# Side-chain substitutions in a nanobody designed against UPF0250 protein A3E87_08110

The target is the bacterial UPF0250 protein A3E87_08110, or possibly one domain of it: MPTEQPSALQFPCEFPIKVIGNNSETFEIEVLTIIKQYVRNLRENAIRTKPSKNSKYLAITITINAQSQQQLDTIYQALNQCPLVQIAL

The starting binder is a 118-residue nanobody: QVQLQESGGGLVQAGGSLRLSCAASGTGVRLSNVGWYRQAPGKERELVAGININDRTVYADSVKSRFTISRDNAKNTVYLQMNSLKPEDTAVYYCAARTLLGGARLYWGQGTQVTVSS

Modelled complex:
């Protein structure tokens, strides 16, 4: 049960971006391509994936060191426009 | 300041239906990506359904074809229509949403109880 609303972010901060789409290598590559347009230095362990129970969907979590609200908003706008992304959470 | 309020929960017999609502309030608020989550006692919270800004949807396997997520942007409200309810759907249901301008901030409702009797 969530007991707190998130407060305004203080930058820089570690921020997990969760993206869900159809489970394919093309989806994974496209999401990473989008993130790398706005994030210079992803850590080696920044990316985690979890397929759905029947492997139809893939959830990708990319943890970035976010530098500003504008960076995050731009990333989410790009993810929302990507045809392979069902939802960015 | 954005506030989310879930409603529509209650007690229903197996096979029945409920419609949950998640209404957003706040000056200038427009919802973008929204998820419905549920948490049963002793279990981890799970995503049940999500709808993005372009009305694309995702569903958990356990609810596919029985639940439908939808949105009414004029009312700043997202719905979860739950049909063919089963006792295993018993949980507290939460909505979580992002807004168009806030992007990264995720707001949570306080939850609404759904109890499905056999």
């Amino acid at each position: 049960m969530p007991t707190e609303q998130p407060s305004a972010l203080q930058f820089p901060c570690e921020f997990p971006i969760k993206v869900i789409g159809n489970n394919s290598e093309t989806f994974e590559i496209e999401v990473l391509t989008i993130i790398k347009q706005y994030v210079r230095n992803l850590r080696e362990n920044a990316i985690r994936t979890k397929p759905s129970k029947n492997s139809k969907y893939l959830a990708i979590t990319i943890t970035i060191n976010a530098q500003s609200q504008q960076q995050l908003d731009t990333i989410y706008q790009a993810l929302n426009q990507c045809p392979l992304v069902q939802i960015a959470l | 300041q954005v506030q989310l309020q879930e409603s529509g929960g209650g007690l229903v017999q197996a096979g029945g239906s409920l419609r949950l609502s998640c209404a957003a309030s706040g000056t200038g608020v427009r919802l973008s990506n929204v998820g419905w989550y549920r948490q049963a006692p002793g279990k981890e919270r799970e995503l049940v359904a999500g709808i993005n800004i372009n009305d694309r949807t995702v569903y958990a396997d356990s609810v596919k074809s029985r639940f439908t997520i939808s949105r009414d942007n004029a009312k700043n409200t997202v719905y979860l229509q739950m049909n063919s309810l089963k006792p295993e759907d018993t949980a507290v249901y939460y909505c979580a949403a992002r807004t168009l301008l806030g992007g990264a901030r995720l707001y949570w409702g306080q939850g609404t109880q759904v109890t499905v009797s056999s």

The site spans the target's N-terminal tail, a helix carrying Gln69, Asp73, Tyr76 and Asn80, and a loop leading through Pro83 into the final strand, Gln86 to Leu89. The nanobody's CDR1 and CDR2 meet that strand and the end of the helix, while CDR3 reaches along the helix toward the tail. Residues are numbered sequentially along each chain, without an antibody numbering scheme.

Every structure and binding outcome here is a computer prediction, not a measurement. Each trial makes one substitution in the working design, the best nanobody so far, and is compared with it.

## Trial 1: Asn33Met

Asn33Met in CDR1 leaves predicted binding about the same. Asparagine hydrogen bonds to the target's Asn80 and the backbone of Ala88, and rests against Ile87. Methionine keeps only the Ile87 contact, and a few neighboring contacts also drop away. The binder's Arg98 picks up a bond to the Ala88 backbone, which may compensate. Asn33 stays.

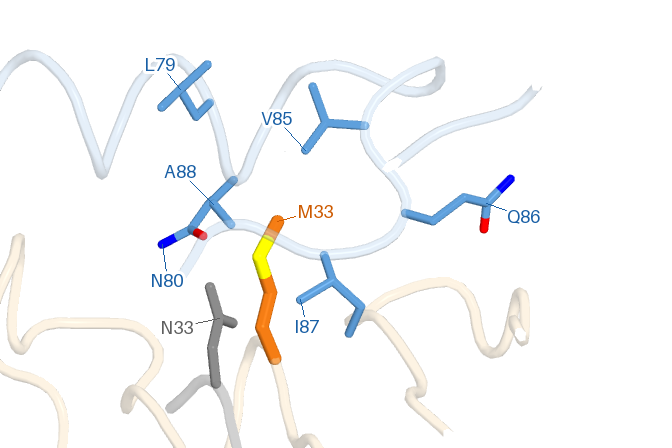
Asn33Met near the target's Asn80, Ile87 and Ala88, with the old side chain gray, the new one orange and target residues blue. Here and below, any dashes link polar atoms that lie close in one sampled model; only those that persist from model to model count as bonds in the text.

## Trial 2: Gly50Tyr

Gly50Tyr in CDR2 comes out far behind in the prediction. Glycine only grazes the target's Ile87, and with tyrosine the complex cannot be modelled reliably. There is probably too little room for a ring against this strand.

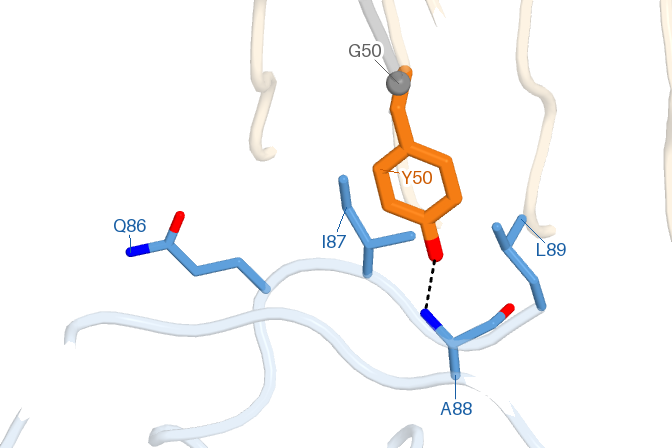
Gly50Tyr beside the target's Gln86 through Leu89.

## Trial 3: Leu106Met

With Leu106Met in CDR3, predicted binding is essentially unchanged. Leucine brushes the target's Pro6, whereas the flexible methionine settles against Leu89. The binder's Tyr107 gains contact with Pro6, and its Tyr94 leaves Met1. This looks like an even trade, and leucine remains.

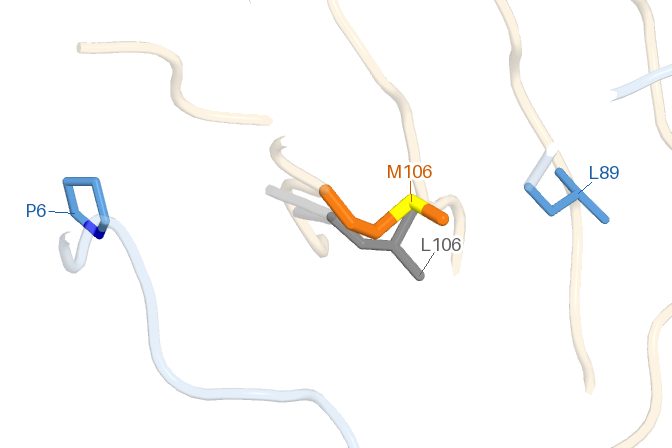
Leu106Met with the target's Pro6 and Leu89.

## Trial 4: Arg56Lys

Arg56Lys in CDR2 is predicted to bind worse. Arginine lies against the target's Pro83 and hydrogen bonds to the backbones of Cys82, Pro83 and Val85. The lysine variant has no dependable pose. Both side chains are positive, so the difference may lie in arginine's broad, flat tip, which can reach several carbonyls at once.

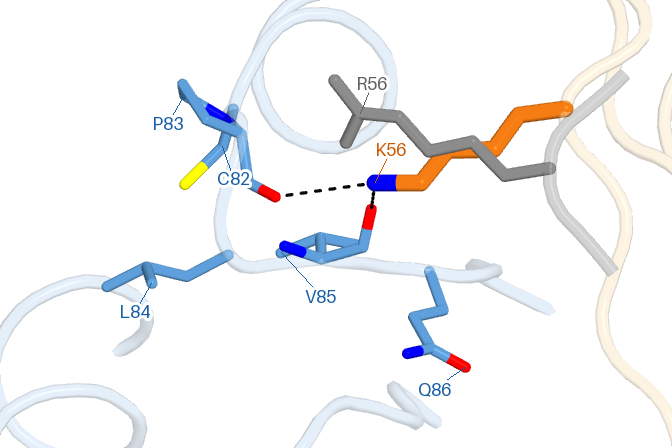
Arg56Lys next to the target's Cys82 through Gln86.

## Trial 5: Leu101Gly

Leu101Gly in CDR3 scores about level with the working design. Leucine hardly reaches the target's Asp73, and glycine makes no consistent contact. The binder's Gly102 also loses its backbone bond to Gln69. Neither that bond nor the leucine side chain seems to contribute much, and the substitution is set aside.

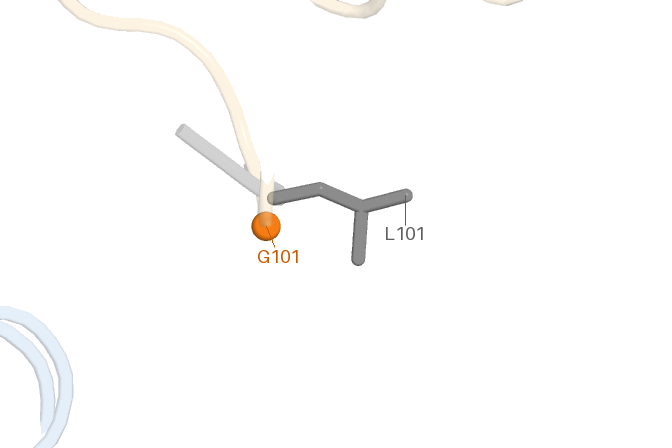
Leu101Gly, with no target residue close enough to draw.

## Trial 6: Val34Tyr

Predicted binding is much weaker with Val34Tyr in CDR1. Valine has only marginal contact with the target's Ile87, and the variant yields no trustworthy complex. This position usually points into a nanobody's core, so tyrosine may disturb the support beneath the binding loops.

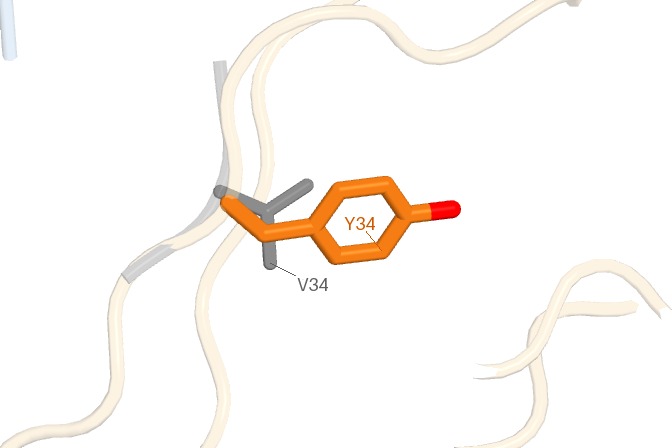
Val34Tyr, with no target residue near enough to appear.

## Trial 7: Asn52Thr

Asn52Thr in CDR2 is predicted to impair binding severely. Asparagine hydrogen bonds to the target's Gln86 backbone and sits against Ile87. With threonine, the placement of the nanobody becomes uncertain. Although polar, this shorter, branched side chain may be unable to reproduce the amide's bond.

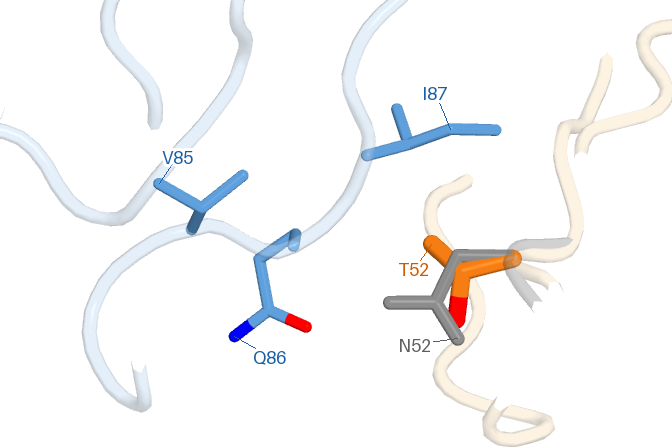
Asn52Thr laid onto the working design's pose, by the target's Val85, Gln86 and Ile87.

## Trial 8: Tyr59Thr

Tyr59Thr in CDR2 makes little difference to the prediction. The tyrosine just skims the target's Tyr57, and threonine has no lasting contact. The binder's Ile53 leaves Asn80 and Gly102 loses its bond to Gln69, at no evident cost. The ring appears peripheral, though the working design keeps it.

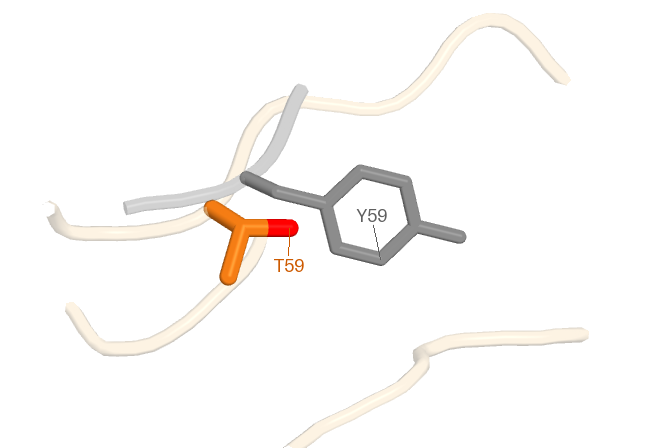
Tyr59Thr, with no target residue within drawing range.

## Trial 9: Gly50Trp

Gly50Trp scores far below the working design. Where glycine lightly meets the target's Ile87, tryptophan leaves no credible binding arrangement. Together with the tyrosine result, this suggests that the strand approaches too closely to admit an aromatic side chain.

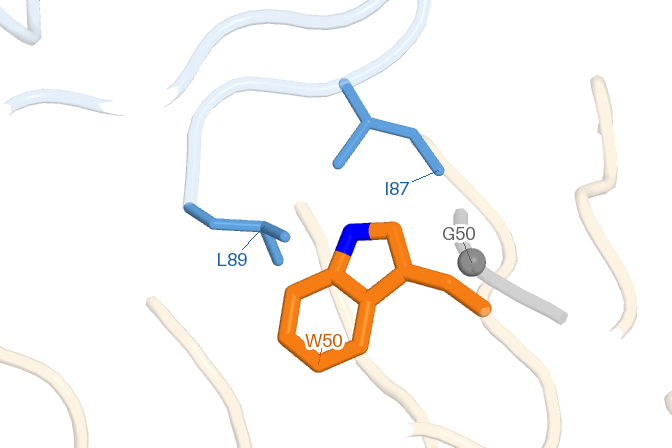
Gly50Trp alongside the target's Ile87 and Leu89.

## Trial 10: Gly103Arg

Gly103Arg in CDR3 leaves the prediction roughly where it was. Glycine sits at the fringe of the target's Asp73 and Tyr76. Arginine hydrogen bonds to Asp73 through its own backbone, and the binder's Arg105 gains contact with Ala8. No salt bridge appears, which may be why adding a positive charge near an aspartate brings no advantage. Glycine is retained.

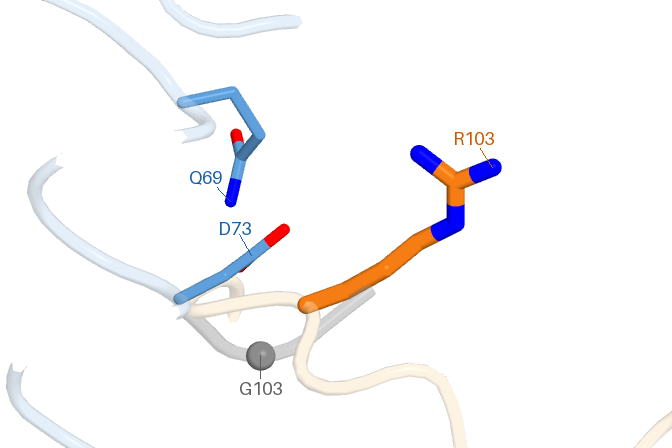
Gly103Arg near the target's Gln69 and Asp73.

## Trial 11: Leu101Pro

Leu101Pro comes out ahead in the prediction. Proline gives up leucine's faint contact with the target's Asp73 and makes no regular contact of its own. The binder also loses the Gly102 bond to Gln69, the Arg105 bond to the Pro6 backbone and the Tyr94 contact with Met1.

The contacts do not explain the gain. Since glycine here was neutral, removing leucine is unlikely to be enough; proline's restricted backbone may hold CDR3 in a favorable shape. Pro101 joins the working design.

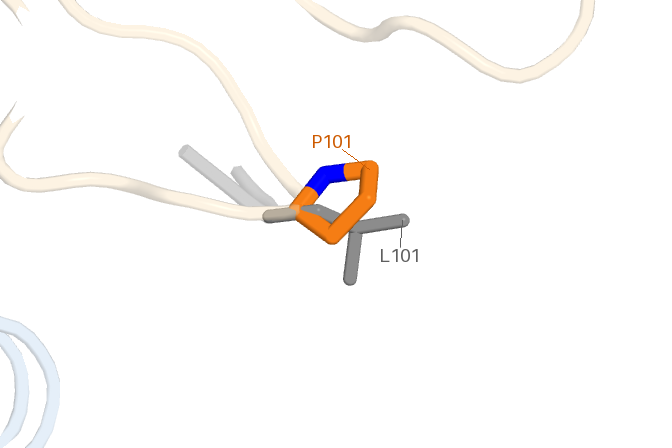
Leu101Pro, with no target residue close enough to show.

## Trial 12: Asn52Phe

With Asn52Phe, the nanobody is predicted to bind far worse. Asparagine now nestles against the target's Gln86 and Ile87, still bonding to the Gln86 backbone. The phenylalanine variant cannot be placed with confidence. Its ring cannot supply that hydrogen bond and may also crowd the strand.

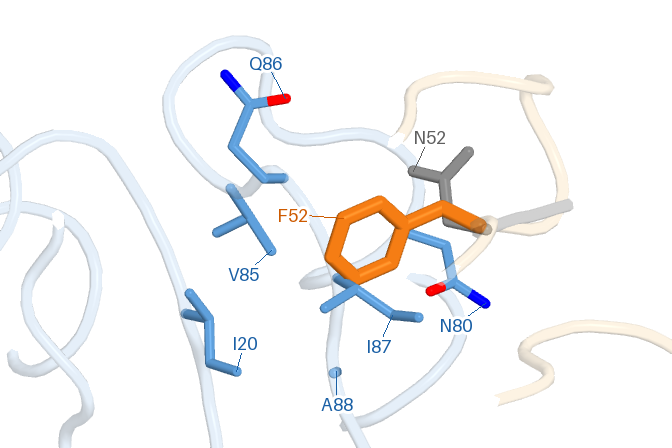
Asn52Phe superimposed on the working design's pose, among target residues including Ile20, Asn80, Gln86 and Ile87.

## Trial 13: Asn52Met

Asn52Met falls behind in the prediction. Methionine spreads across the target's Asn80, Val85, Gln86 and Ile87, and the binder's Tyr37 gains contact with Leu89, but the bond to the Gln86 backbone disappears. Broader packing apparently cannot replace a well-placed amide, a reading that also fits threonine and phenylalanine.

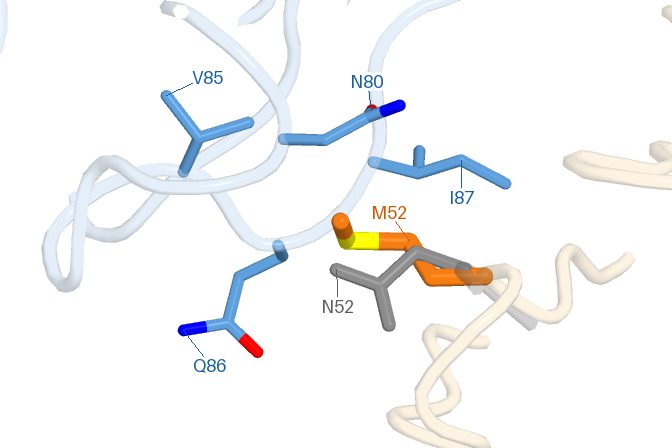
Asn52Met with the target's Asn80, Val85, Gln86 and Ile87.

## Trial 14: Leu106Tyr

Predicted binding is stronger with Leu106Tyr. Leucine's glancing contact with the target's Pro6 becomes proper packing, and over in CDR2, Thr57 gains a backbone hydrogen bond to Gln86. Aromatic faces pair well with proline rings, which may give tyrosine an advantage that methionine lacked, although methionine was tried before Pro101 was present. Tyr106 is carried forward.

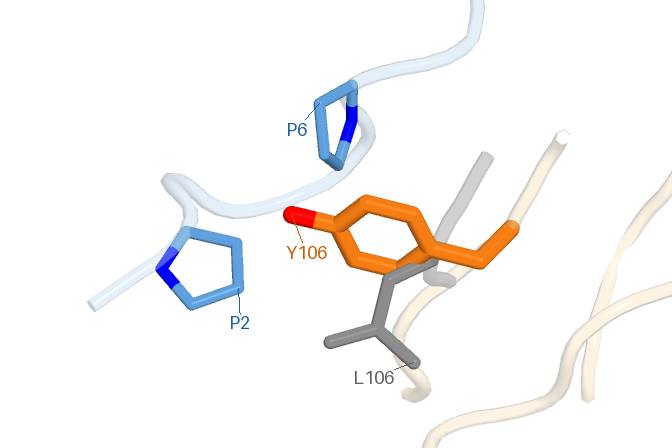
Leu106Tyr beside the target's Pro2 and Pro6.

## Trial 15: Arg56Lys

Arg56Lys, now alongside Pro101 and Tyr106, scores far below the working design. Here arginine bonds to the target's Pro83 backbone and lies against Pro83 and Gln86. Lysine bonds to the backbones of Pro83 and Val85 and still meets Gln86, but loses the packing against Pro83.

Nearby, the binder's Ile53 and Asn54 let go of Asn80, and Thr57 loses its bond to Gln86. Lysine can evidently reach the backbone, so arginine's advantage may be a shape that helps seat the rest of CDR2.

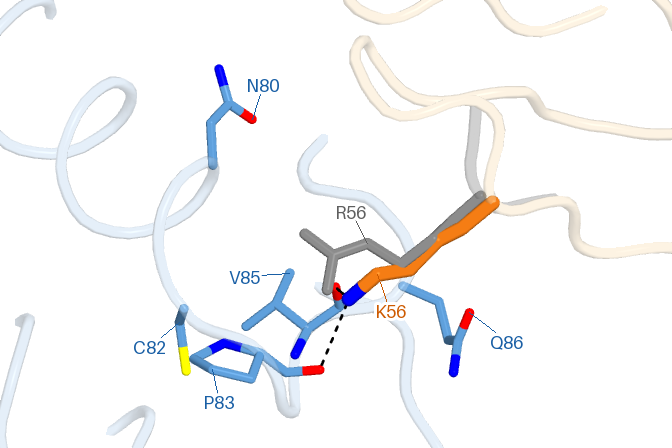
Arg56Lys near the target's Asn80, Pro83, Val85 and Gln86.

## Trial 16: Arg56Gln

Arg56Gln is predicted to weaken binding sharply. Arginine's contacts with the target's Pro83 and Gln86 give way to an unreliable pose. Glutamine can donate hydrogen bonds but is shorter and uncharged. Like lysine, it probably cannot match arginine's combination of reach, bonding and flat packing surface.

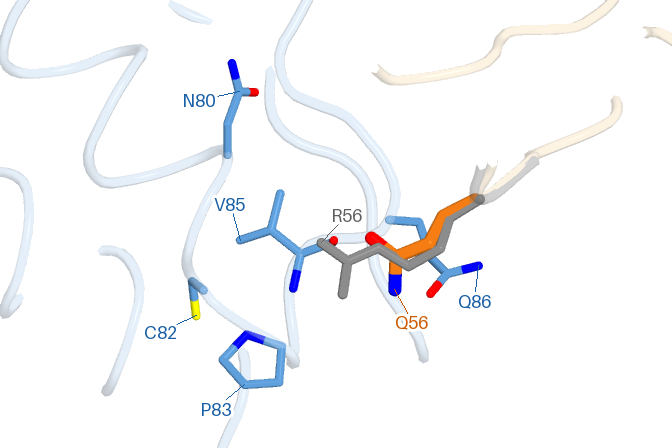
Arg56Gln overlaid on the working design's pose, near the target's Cys82, Pro83, Val85 and Gln86.

## The final design

The best design carries Leu101Pro and Leu106Tyr: QVQLQESGGGLVQAGGSLRLSCAASGTGVRLSNVGWYRQAPGKERELVAGININDRTVYADSVKSRFTISRDNAKNTVYLQMNSLKPEDTAVYYCAARTLPGGARYYWGQGTQVTVSS

It is predicted to bind far better than the starting nanobody, with moderate confidence in the modelled interface.

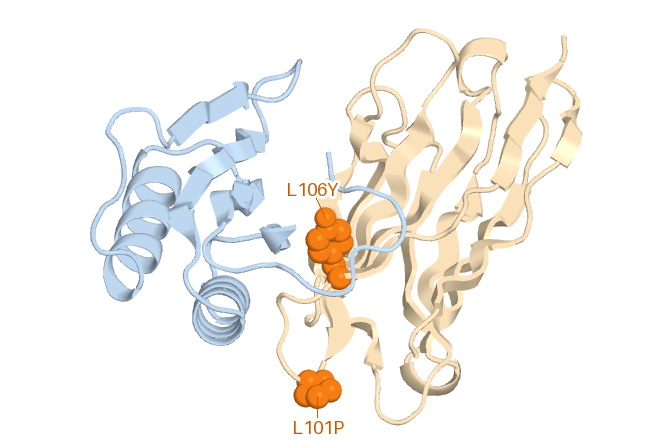
The final complex, with the target pale blue, the binder pale orange and the substituted side chains as orange spheres.

## What this target wants from a binder

The predictions favor precise polar contacts from CDR2 to the target's backbone: asparagine at binder position 52 for Gln86, and arginine at 56 for Pro83. In CDR3, they favor proline at 101, perhaps for loop shape, and tyrosine at 106 against the target's Pro6.

The modelled interface also rests on the binder's Arg98 at Tyr76 and Leu89, Ala104 against the helix, Ile53 and Asn54 at Asn80, and Val58 against Ile20 and Ile87. None of these was varied, so their requirements remain open.

Binder positions 33, 59 and 103 each tolerate the one alternative tried, without a predicted gain. The predictions argue against aromatic bulk in place of Gly50 or Val34, trading Asn52 for threonine or hydrophobic packing, and treating lysine or glutamine as a stand-in for Arg56.